A helical minibinder against the toxin RelE

The binder covered a largely helical surface near the amino terminus of RelE, an addiction module toxin from Bacillota. Aromatic and aliphatic side chains lay in the middle of this surface, with a short strand on one side and acidic residues on the other.

Target sequence: MNRVDHQYFFDVDLPRIEGEFGDDMVFDEFLDCLDKAVHEIMKDPANEGASLTRPPLAPTYRKKKFHSMRRPPQGKKADMRLVYRCDIATNTLYVFGVGKRQPYKVDDIYEILNPRTPI

Starting binder, 92 residues: NEQEEEEVEEMAKYSPETIRQLNYLMKQLIAQGKSLEEIFAALEASDLSPEGREALAFIRSVKERHGYKEAGDFLYYIGLLHLKVRRRRRRQ

Backbone model:
């Protein structure tokens, strides 16, 4: 499956998340978890993740929940969201953005992605 | 991983502007639907600086060492190396 990342994925999202974690080992572990999440979507793009429900990201994009650490404490809810769409006609995964789910905060991933130029 | 750290060290030898320009050009060619072979052919035919040509040769060696076939997966990996180079520079 082809992969196309949004311009801001590397320029905005990953540096922001790096700053939020602050520790290189924590950030590198997040990167491994992110890579796993992307590959899970690529293996089963029709069934992975869930549709988003609120405009403007709905109905175009889907979300995949994932943990920023390999062995999260039992019962801990997934802290990260990967927002994406798949184009079946071209067999392409469009990675729109990634970030922490932080309800009611200005740096919540959905607050960041809502004004972002569509891909 | 030790291989990735060596690649970060090698990429750090090139100016940030050179790496950004190559990444930008590769992204443009991916958006046009070009394959990895077509991307390298186009960049090698373009008017790159001597440093740009050396950086491109390094980028090609990464592609060959890891056996990348898909342009999007490869550009993601190159992007990760570049991010880690920028991290290294901030901490010096």
């Amino acid at each position: 499956m082809n992969r196309v990342d949004h311009q801001y994925f590397f320029d905005v999202d990953l540096p922001r998340i790096e700053g939020e974690f602050g520790d290189d080992m924590v950030f590198d572990e997040f990167l491994d978890c992110l890579d796993k999440a992307v590959h899970e979507i690529m293996k089963d793009p029709a069934n992975e993740g869930a549709s988003l429900t609120r405009p403007p990201l709905a109905p175009t994009y889907r979300k995949k929940k994932f943990h920023s650490m390999r062995r999260p404490p039992q019962g801990k809810k997934a802290d990260m969201r990967l927002v994406y769409r798949c184009d079946i006609a071209t067999n392409t995964l469009y990675v729109f953005g990634v970030g922490k789910r932080q309800p009611y905060k200005v740096d919540d991933i959905y607050e960041i992605l809502n004004p972002r130029t569509p891909i | 991983n030790e291989q990735e750290e060596e690649e970060v060290e090698e990429m750090a030898k090139y100016s940030p502007e050179t790496i950004r320009q190559l990444n930008y050009l590769m992204k443009q060619l991916i958006a046009q639907g070009k394959s990895l072979e077509e991307i390298f052919a186009a960049l090698e035919a373009s008017d790159l600086s001597p440093e740009g040509r050396e950086a491109l040769a390094f980028i090609r060696s990464v592609k060959e060492r890891h056996g990348y076939k898909e342009a999007g997966d490869f550009l993601y990996y190159i992007g990760l190396l570049h991010l880690k180079v920028r991290r290294r520079r901030r901490r010096q």

The starting design engaged RelE through its fifth helix. Its Tyr76 rested against target Arg3, Phe9 and Phe10, its Leu80 against Phe10, and its Leu83 against Leu14 and Phe27. Further along, binder Arg87 formed salt bridges with target Asp24 and Asp28, Arg90 with Glu18, and Arg91 with Asp24. All structures and outcomes here were computed, and experiments might show otherwise. Each variant was made from the incumbent, the best design up to that point.

1. With Y76L/L80I, predicted binding deteriorated sharply relative to the incumbent. Both original residues had touched target Phe10, and the variant could not be placed reliably on RelE. Hydrophobic character alone was apparently insufficient, with the aromatic ring gone and the branching at position 80 altered.

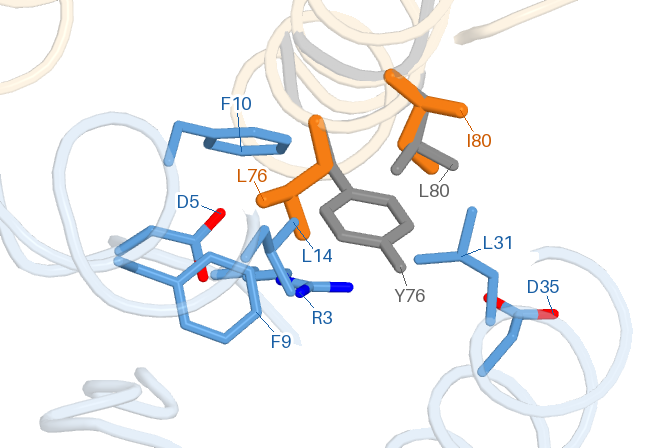
Y76L/L80I laid onto the earlier pose near target Arg3, Phe9 and Phe10, with old side chains gray, new ones orange and target residues blue. In every panel, a dashed line is a polar contact in that particular model; a bond that most other predictions lack is treated as absent in the text.

2. Versus the incumbent, Y76D/R87N was predicted to be much the weaker binder. No dependable binding mode emerged. The changes put a carboxylate where tyrosine had met two target phenylalanines and removed the charge paired with target Asp24 and Asp28; either could have been costly.

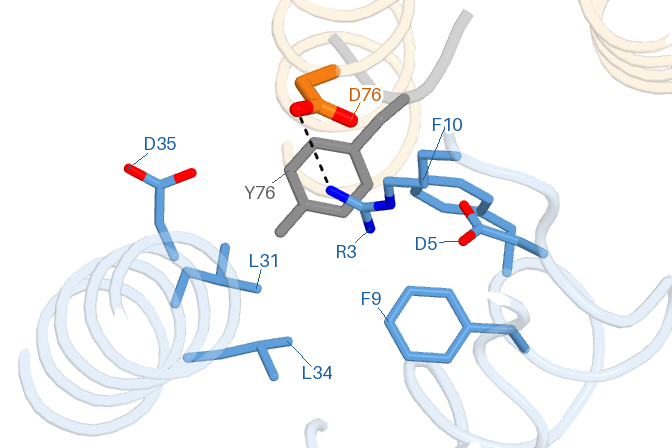
Y76D beside target Arg3, Phe9 and Phe10.

3. P16D/A42I/R91K was expected to leave affinity about intact. Binder positions 16 and 42 made no lasting contact before or after. Lys91 preserved the salt bridge to target Asp24, suggesting that either cation could serve, and binder Arg87 gained one to Glu18. The changes were not kept.

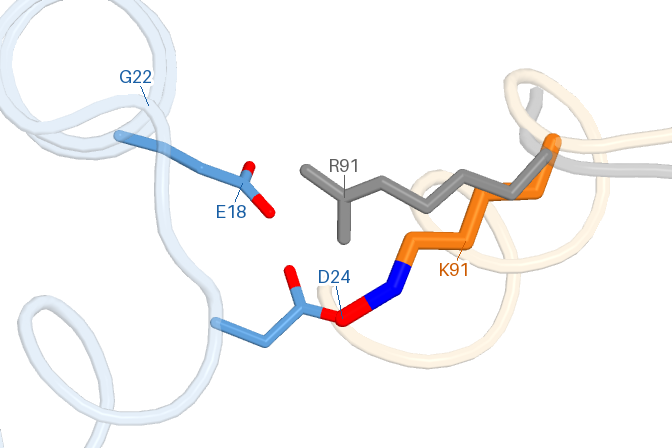
R91K beside target Glu18 and Asp24.

4. With Q21E/E70Q/H82F, predicted binding deteriorated. Binder Glu70 had only grazed target Asn2, and the other two residues had no persistent partner, yet the variant's placement became uncertain. The contacts did not explain this loss.

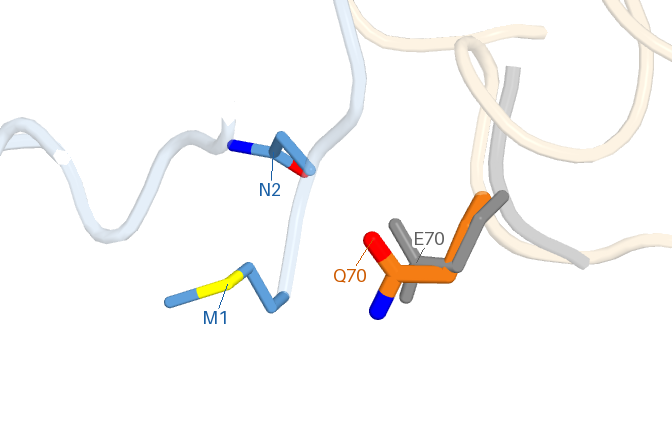
E70Q beside target Met1 and Asn2.

5. Versus the incumbent, Y76Q/L83F was modelled as a far weaker binder, with no well-defined position on RelE. Glutamine removed the ring that had met target Phe9 and Phe10, while the binder's new phenylalanine may have crowded target Leu14 and Phe27. Their effects could not be separated.

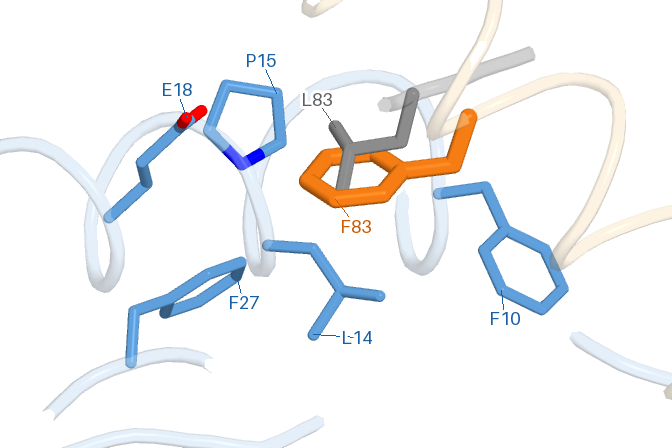
L83F beside target Leu14, Pro15 and Phe27.

6. L80F/R86F/R87Y was expected to lower affinity greatly. Binder Leu80 and, marginally, Arg86 had touched target Phe10, but the added rings yielded no reliable complex. Extra bulk and the loss of the charge facing target Asp24 and Asp28 were both plausible causes.

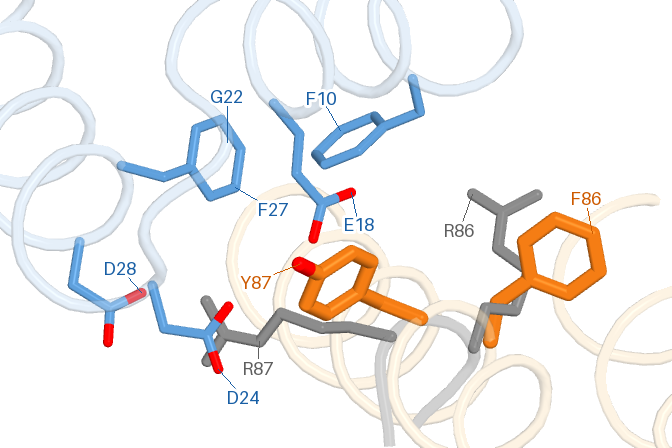
R86F/R87Y laid onto the earlier pose near target Phe10, Asp24 and Asp28.

7. With K27T/R87K, predicted binding persisted essentially unchanged. Binder Lys87 paired with target Glu18 and Asp24, where arginine had paired with Asp24 and Asp28, so the acidic patch seemed to accept either arrangement. In the binder's second helix, Thr27 brushed target Val4 and Asp5, and Ile30 settled against Val4. The starting design remained the incumbent.

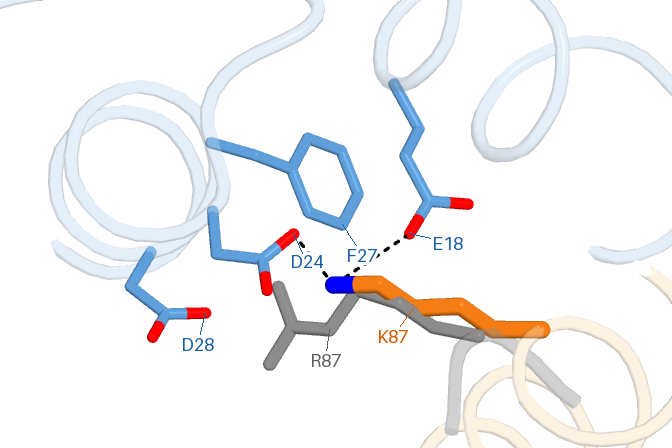
R87K among target Glu18, Asp24 and Asp28.

8. Versus the incumbent, G72Q/G79W/R91Y was predicted to bind far more weakly, and its orientation was unresolved. The binder's two glycines had lain just within reach of target Arg3 and Phe10, perhaps leaving little room for side chains. Tyrosine also could not maintain the salt bridge to target Asp24.

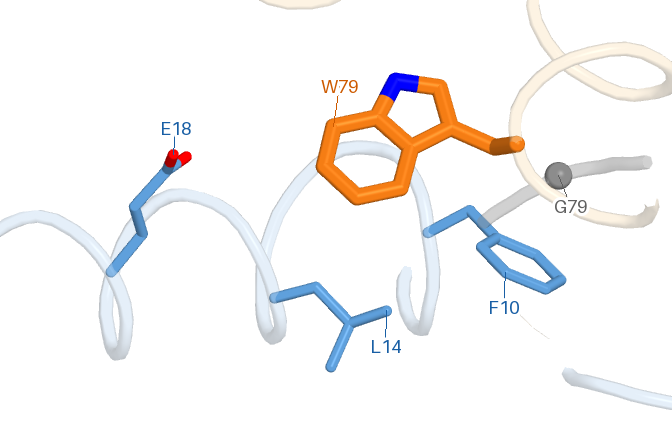
G79W beside target Phe10, Leu14 and Glu18.

9. L80F/R86V/R87L was expected to lower affinity severely. Aliphatic residues at binder positions 86 and 87, like the earlier aromatic ones, gave no trustworthy complex and offered no charge to target Asp24 and Asp28. Both variants also carried L80F, so lost charge could not be singled out.

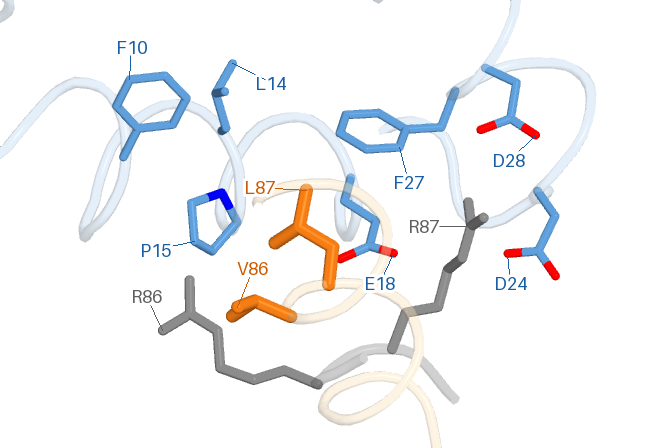
R86V/R87L near target Phe10, Asp24 and Asp28.

10. With D73L/Y76M/G79R, predicted binding deteriorated steeply, leaving the bound arrangement in doubt. Binder Asp73 had made only glancing contact with target Arg3 and Met42. Methionine lacked the flat face of Tyr76, and Arg79 introduced bulk and charge near target Phe10, either of which might have spoiled the packing.

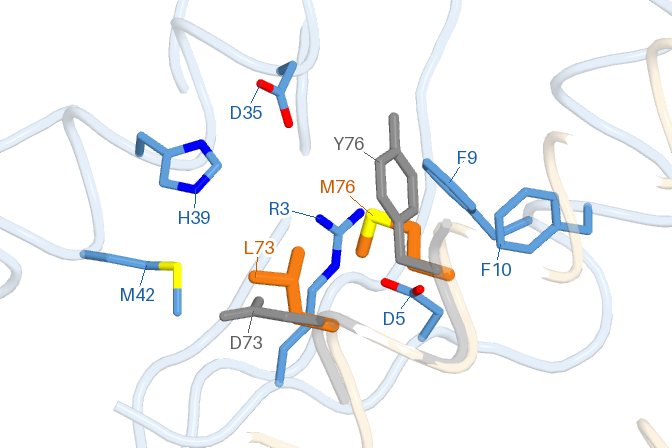
D73L/Y76M laid onto the earlier pose near target Arg3, Phe10 and Met42.

11. Versus the incumbent, Y76L/L80R was computed to be a much weaker binder, and it found no convincing fit. Besides losing the tyrosine ring, it placed a charge where leucine had covered target Phe10, probably a poor setting for a strongly hydrated group.

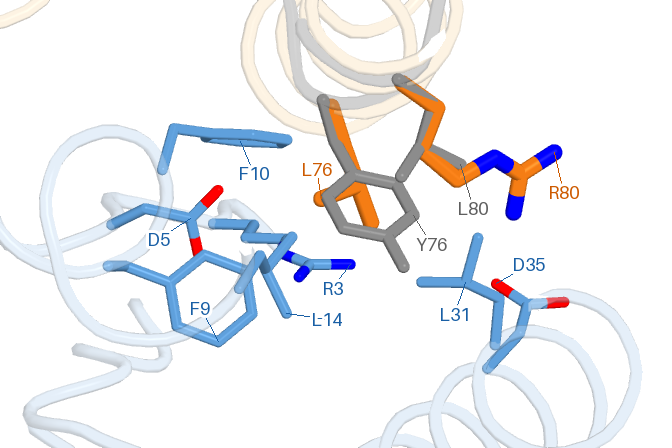
Y76L/L80R laid onto the earlier pose near target Phe9, Phe10 and Leu31.

12. K27Q/E70N was expected to raise affinity, and it became the incumbent. Binder Lys27 had lacked a steady partner, whereas Gln27 lay against target Asp5 and hydrogen-bonded to its backbone. Asn70 stayed peripheral, skimming target Met1 and Asn2. Binder Arg20, Tyr24 and Ile30 gained packing against target Asp11, Gln7 and Val4, respectively. This engagement of the second helix apparently outweighed the contacts that binder Tyr76 lost with Phe9 and Leu80 with Phe10.

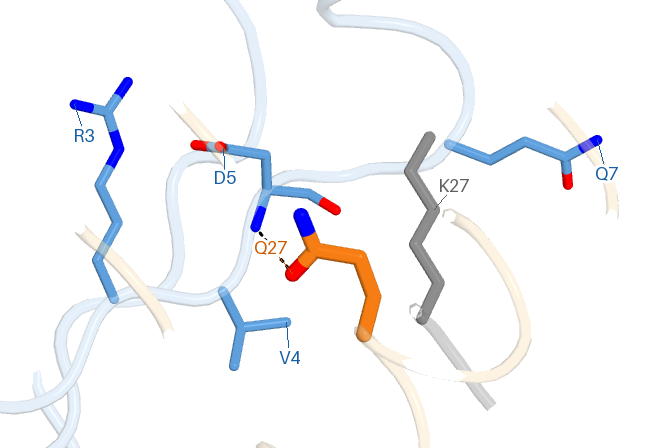
K27Q beside target Val4, Asp5 and Gln7.

13. With R20Q/I30N/R53K, predicted binding improved greatly, and all three changes were carried forward. Binder Asn30 traded packing against target Val4 for hydrogen bonds to Asn2 and the Arg3 backbone, as suits a short amide beside a strand. Gln20 replaced a salt bridge to target Asp11 with a hydrogen bond, while position 53 remained out of steady contact. Binder Gly72 gained a backbone hydrogen bond to target Asn2 and Leu80 regained Phe10, although Gln27 lost its bond to the Asp5 backbone. The new polar network offered a likely explanation.

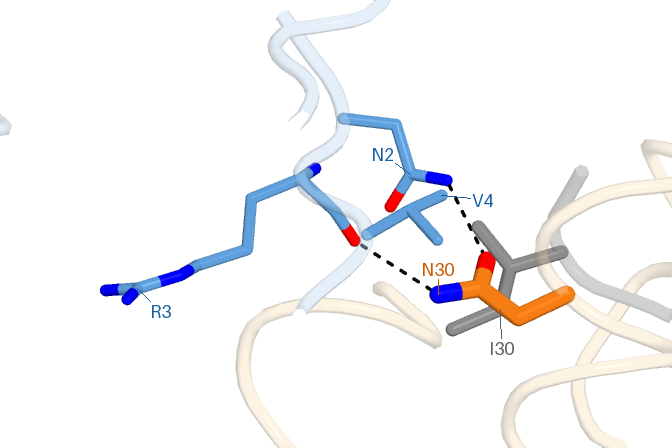
I30N beside target Asn2, Arg3 and Val4.

14. Versus the incumbent, Q20R/N70E was predicted to be about as good a binder, and it was not adopted. Binder Arg20 restored the salt bridge to target Asp11, and Glu70 lost the faint contact with Met1 and Asn2. Either partner seemed to suit Asp11, which pointed indirectly to binder Asn30 as the source of the preceding gain.

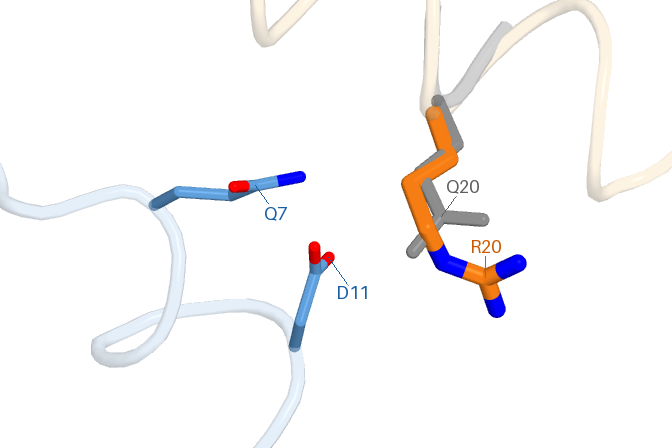
Q20R beside target Gln7 and Asp11.

15. A31I/N70E was expected to lower affinity. Binder Ile31 met target Val4 as alanine had, and Glu70 grazed Asn2. Binder Gln27 recovered its bond to the Asp5 backbone, but Gln20 lost packing against Asp11. Since N70E had been tolerated in the previous variant, the larger residue at 31 was the likelier cause, perhaps by nudging the second helix.

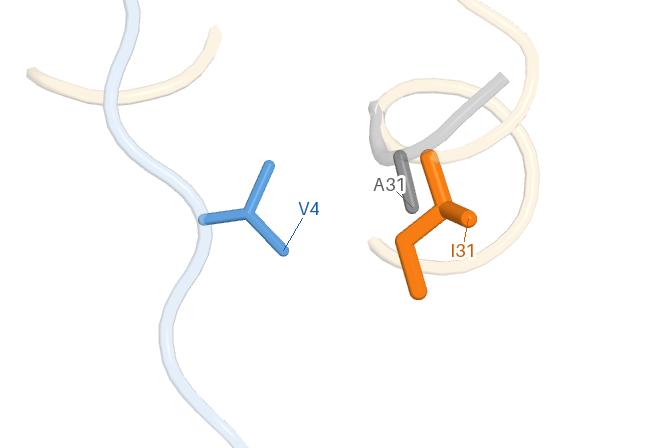
A31I beside target Val4.

16. With A71P/R88E/R91K, predicted binding improved, giving a new incumbent. The contacts did not reveal why: binder position 71 still brushed target Asn2, position 88 still had no regular partner, and Lys91 kept the bridge to Asp24. Proline may have steadied the start of the fifth helix, or glutamate eased repulsion among its arginines.

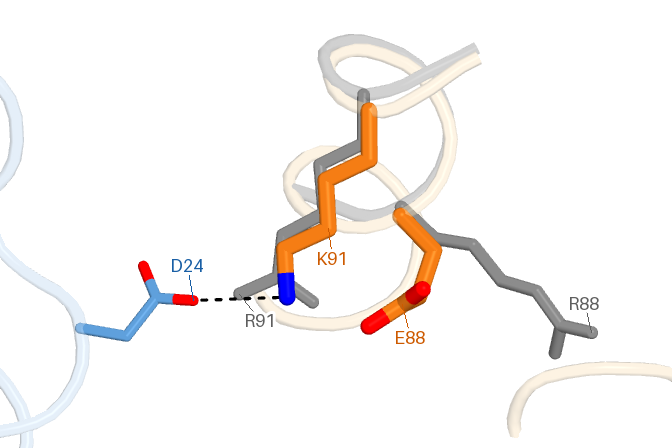
R88E/R91K shown with target Asp24.

17. Versus the incumbent, G72E/Y76E/R90Y was modelled as much the weaker binder and could not be positioned with confidence. The replaced residues had supplied a backbone hydrogen bond to target Asn2, packing against Arg3, Phe9 and Phe10, and a salt bridge to Glu18. All three regions were probably disturbed together.

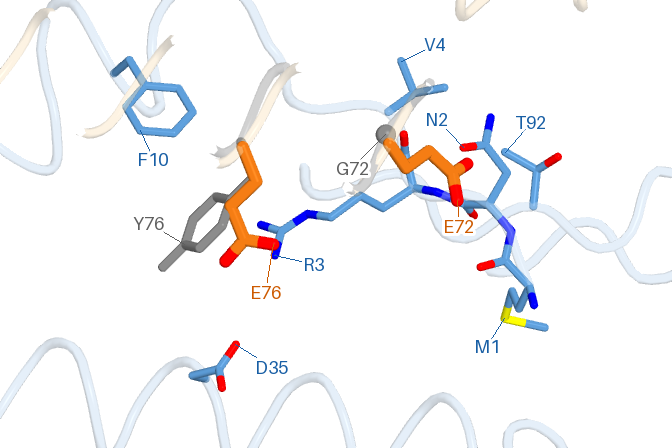
G72E/Y76E laid onto the earlier pose near target Asn2, Arg3 and Phe10.

18. A31F/G79W was expected to lower affinity greatly. The small originals had lightly touched target Val4 and Tyr94 from position 31, and Phe10 from 79. The binder now shifted, with Phe31 against target His6 and Ile119, and Trp79 against Phe10, Leu14, Phe27 and Leu31. Binder Gln27 and Gln28 found target Phe10 and Gln7, but Gln20 and Asn30 lost their hydrogen bonds to Asp11 and Asn2. The added packing apparently could not repay that displacement.

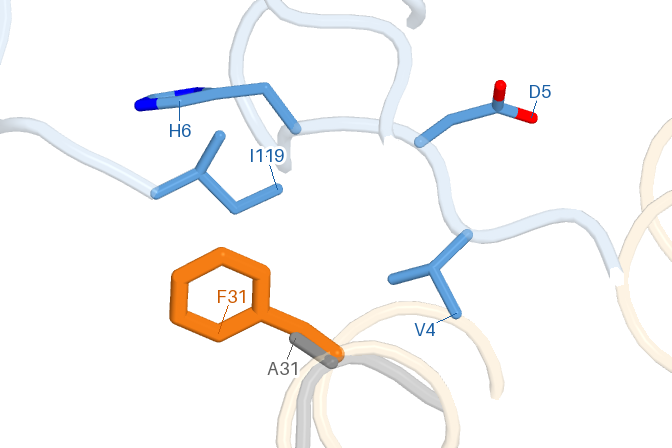
A31F near target Val4, His6 and Ile119, with the old binder laid onto the new pose.

The best design was variant 16, which carried R20Q/K27Q/I30N/R53K/E70N/A71P/R88E/R91K. It was predicted to bind far better than the start, through a confidently modelled interface.

Final binder: NEQEEEEVEEMAKYSPETIQQLNYLMQQLNAQGKSLEEIFAALEASDLSPEGKEALAFIRSVKERHGYKNPGDFLYYIGLLHLKVRRERRKQ

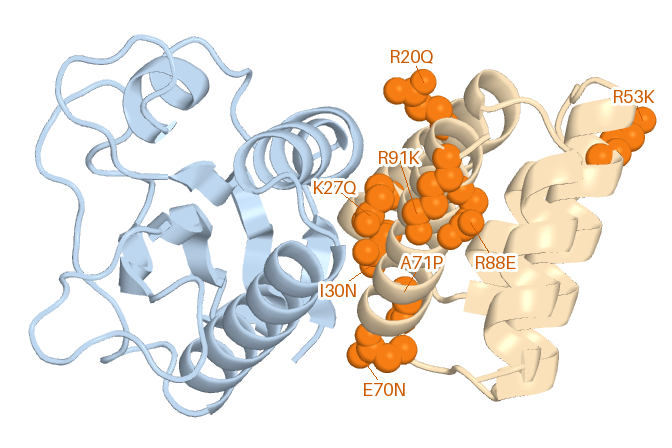
The final complex, with the target pale blue, the binder pale orange and side chains that differ from the start as orange spheres.

At the centre of the interface, the predictions favored aromatic Tyr76 against target Arg3, Phe9 and Phe10, with binder Leu80 covering Phe10 and Leu31, and Leu83 covering Leu14, Pro15 and Phe27. They favored cations at binder positions 87, 90 and 91 opposite target Glu18, Asp24 and Asp28, with lysine tolerated at 87 and 91. Along the second helix they favored polar contacts: Asn30 with target Asn2 and the Arg3 backbone, Gln27 against Asp5, Tyr24 against Gln7, and glutamine or arginine at 20 with Asp11. The backbone of binder Gly72 also held target Asn2.

The predictions disfavored replacing binder Tyr76 or the two leucines, removing charges that faced the acidic patch, and enlarging Ala31, Gly72 or Gly79. Every such change came with others, so these cautions rested on combinations and were firmest where the pattern recurred, as at positions 76, 79, 80 and 87.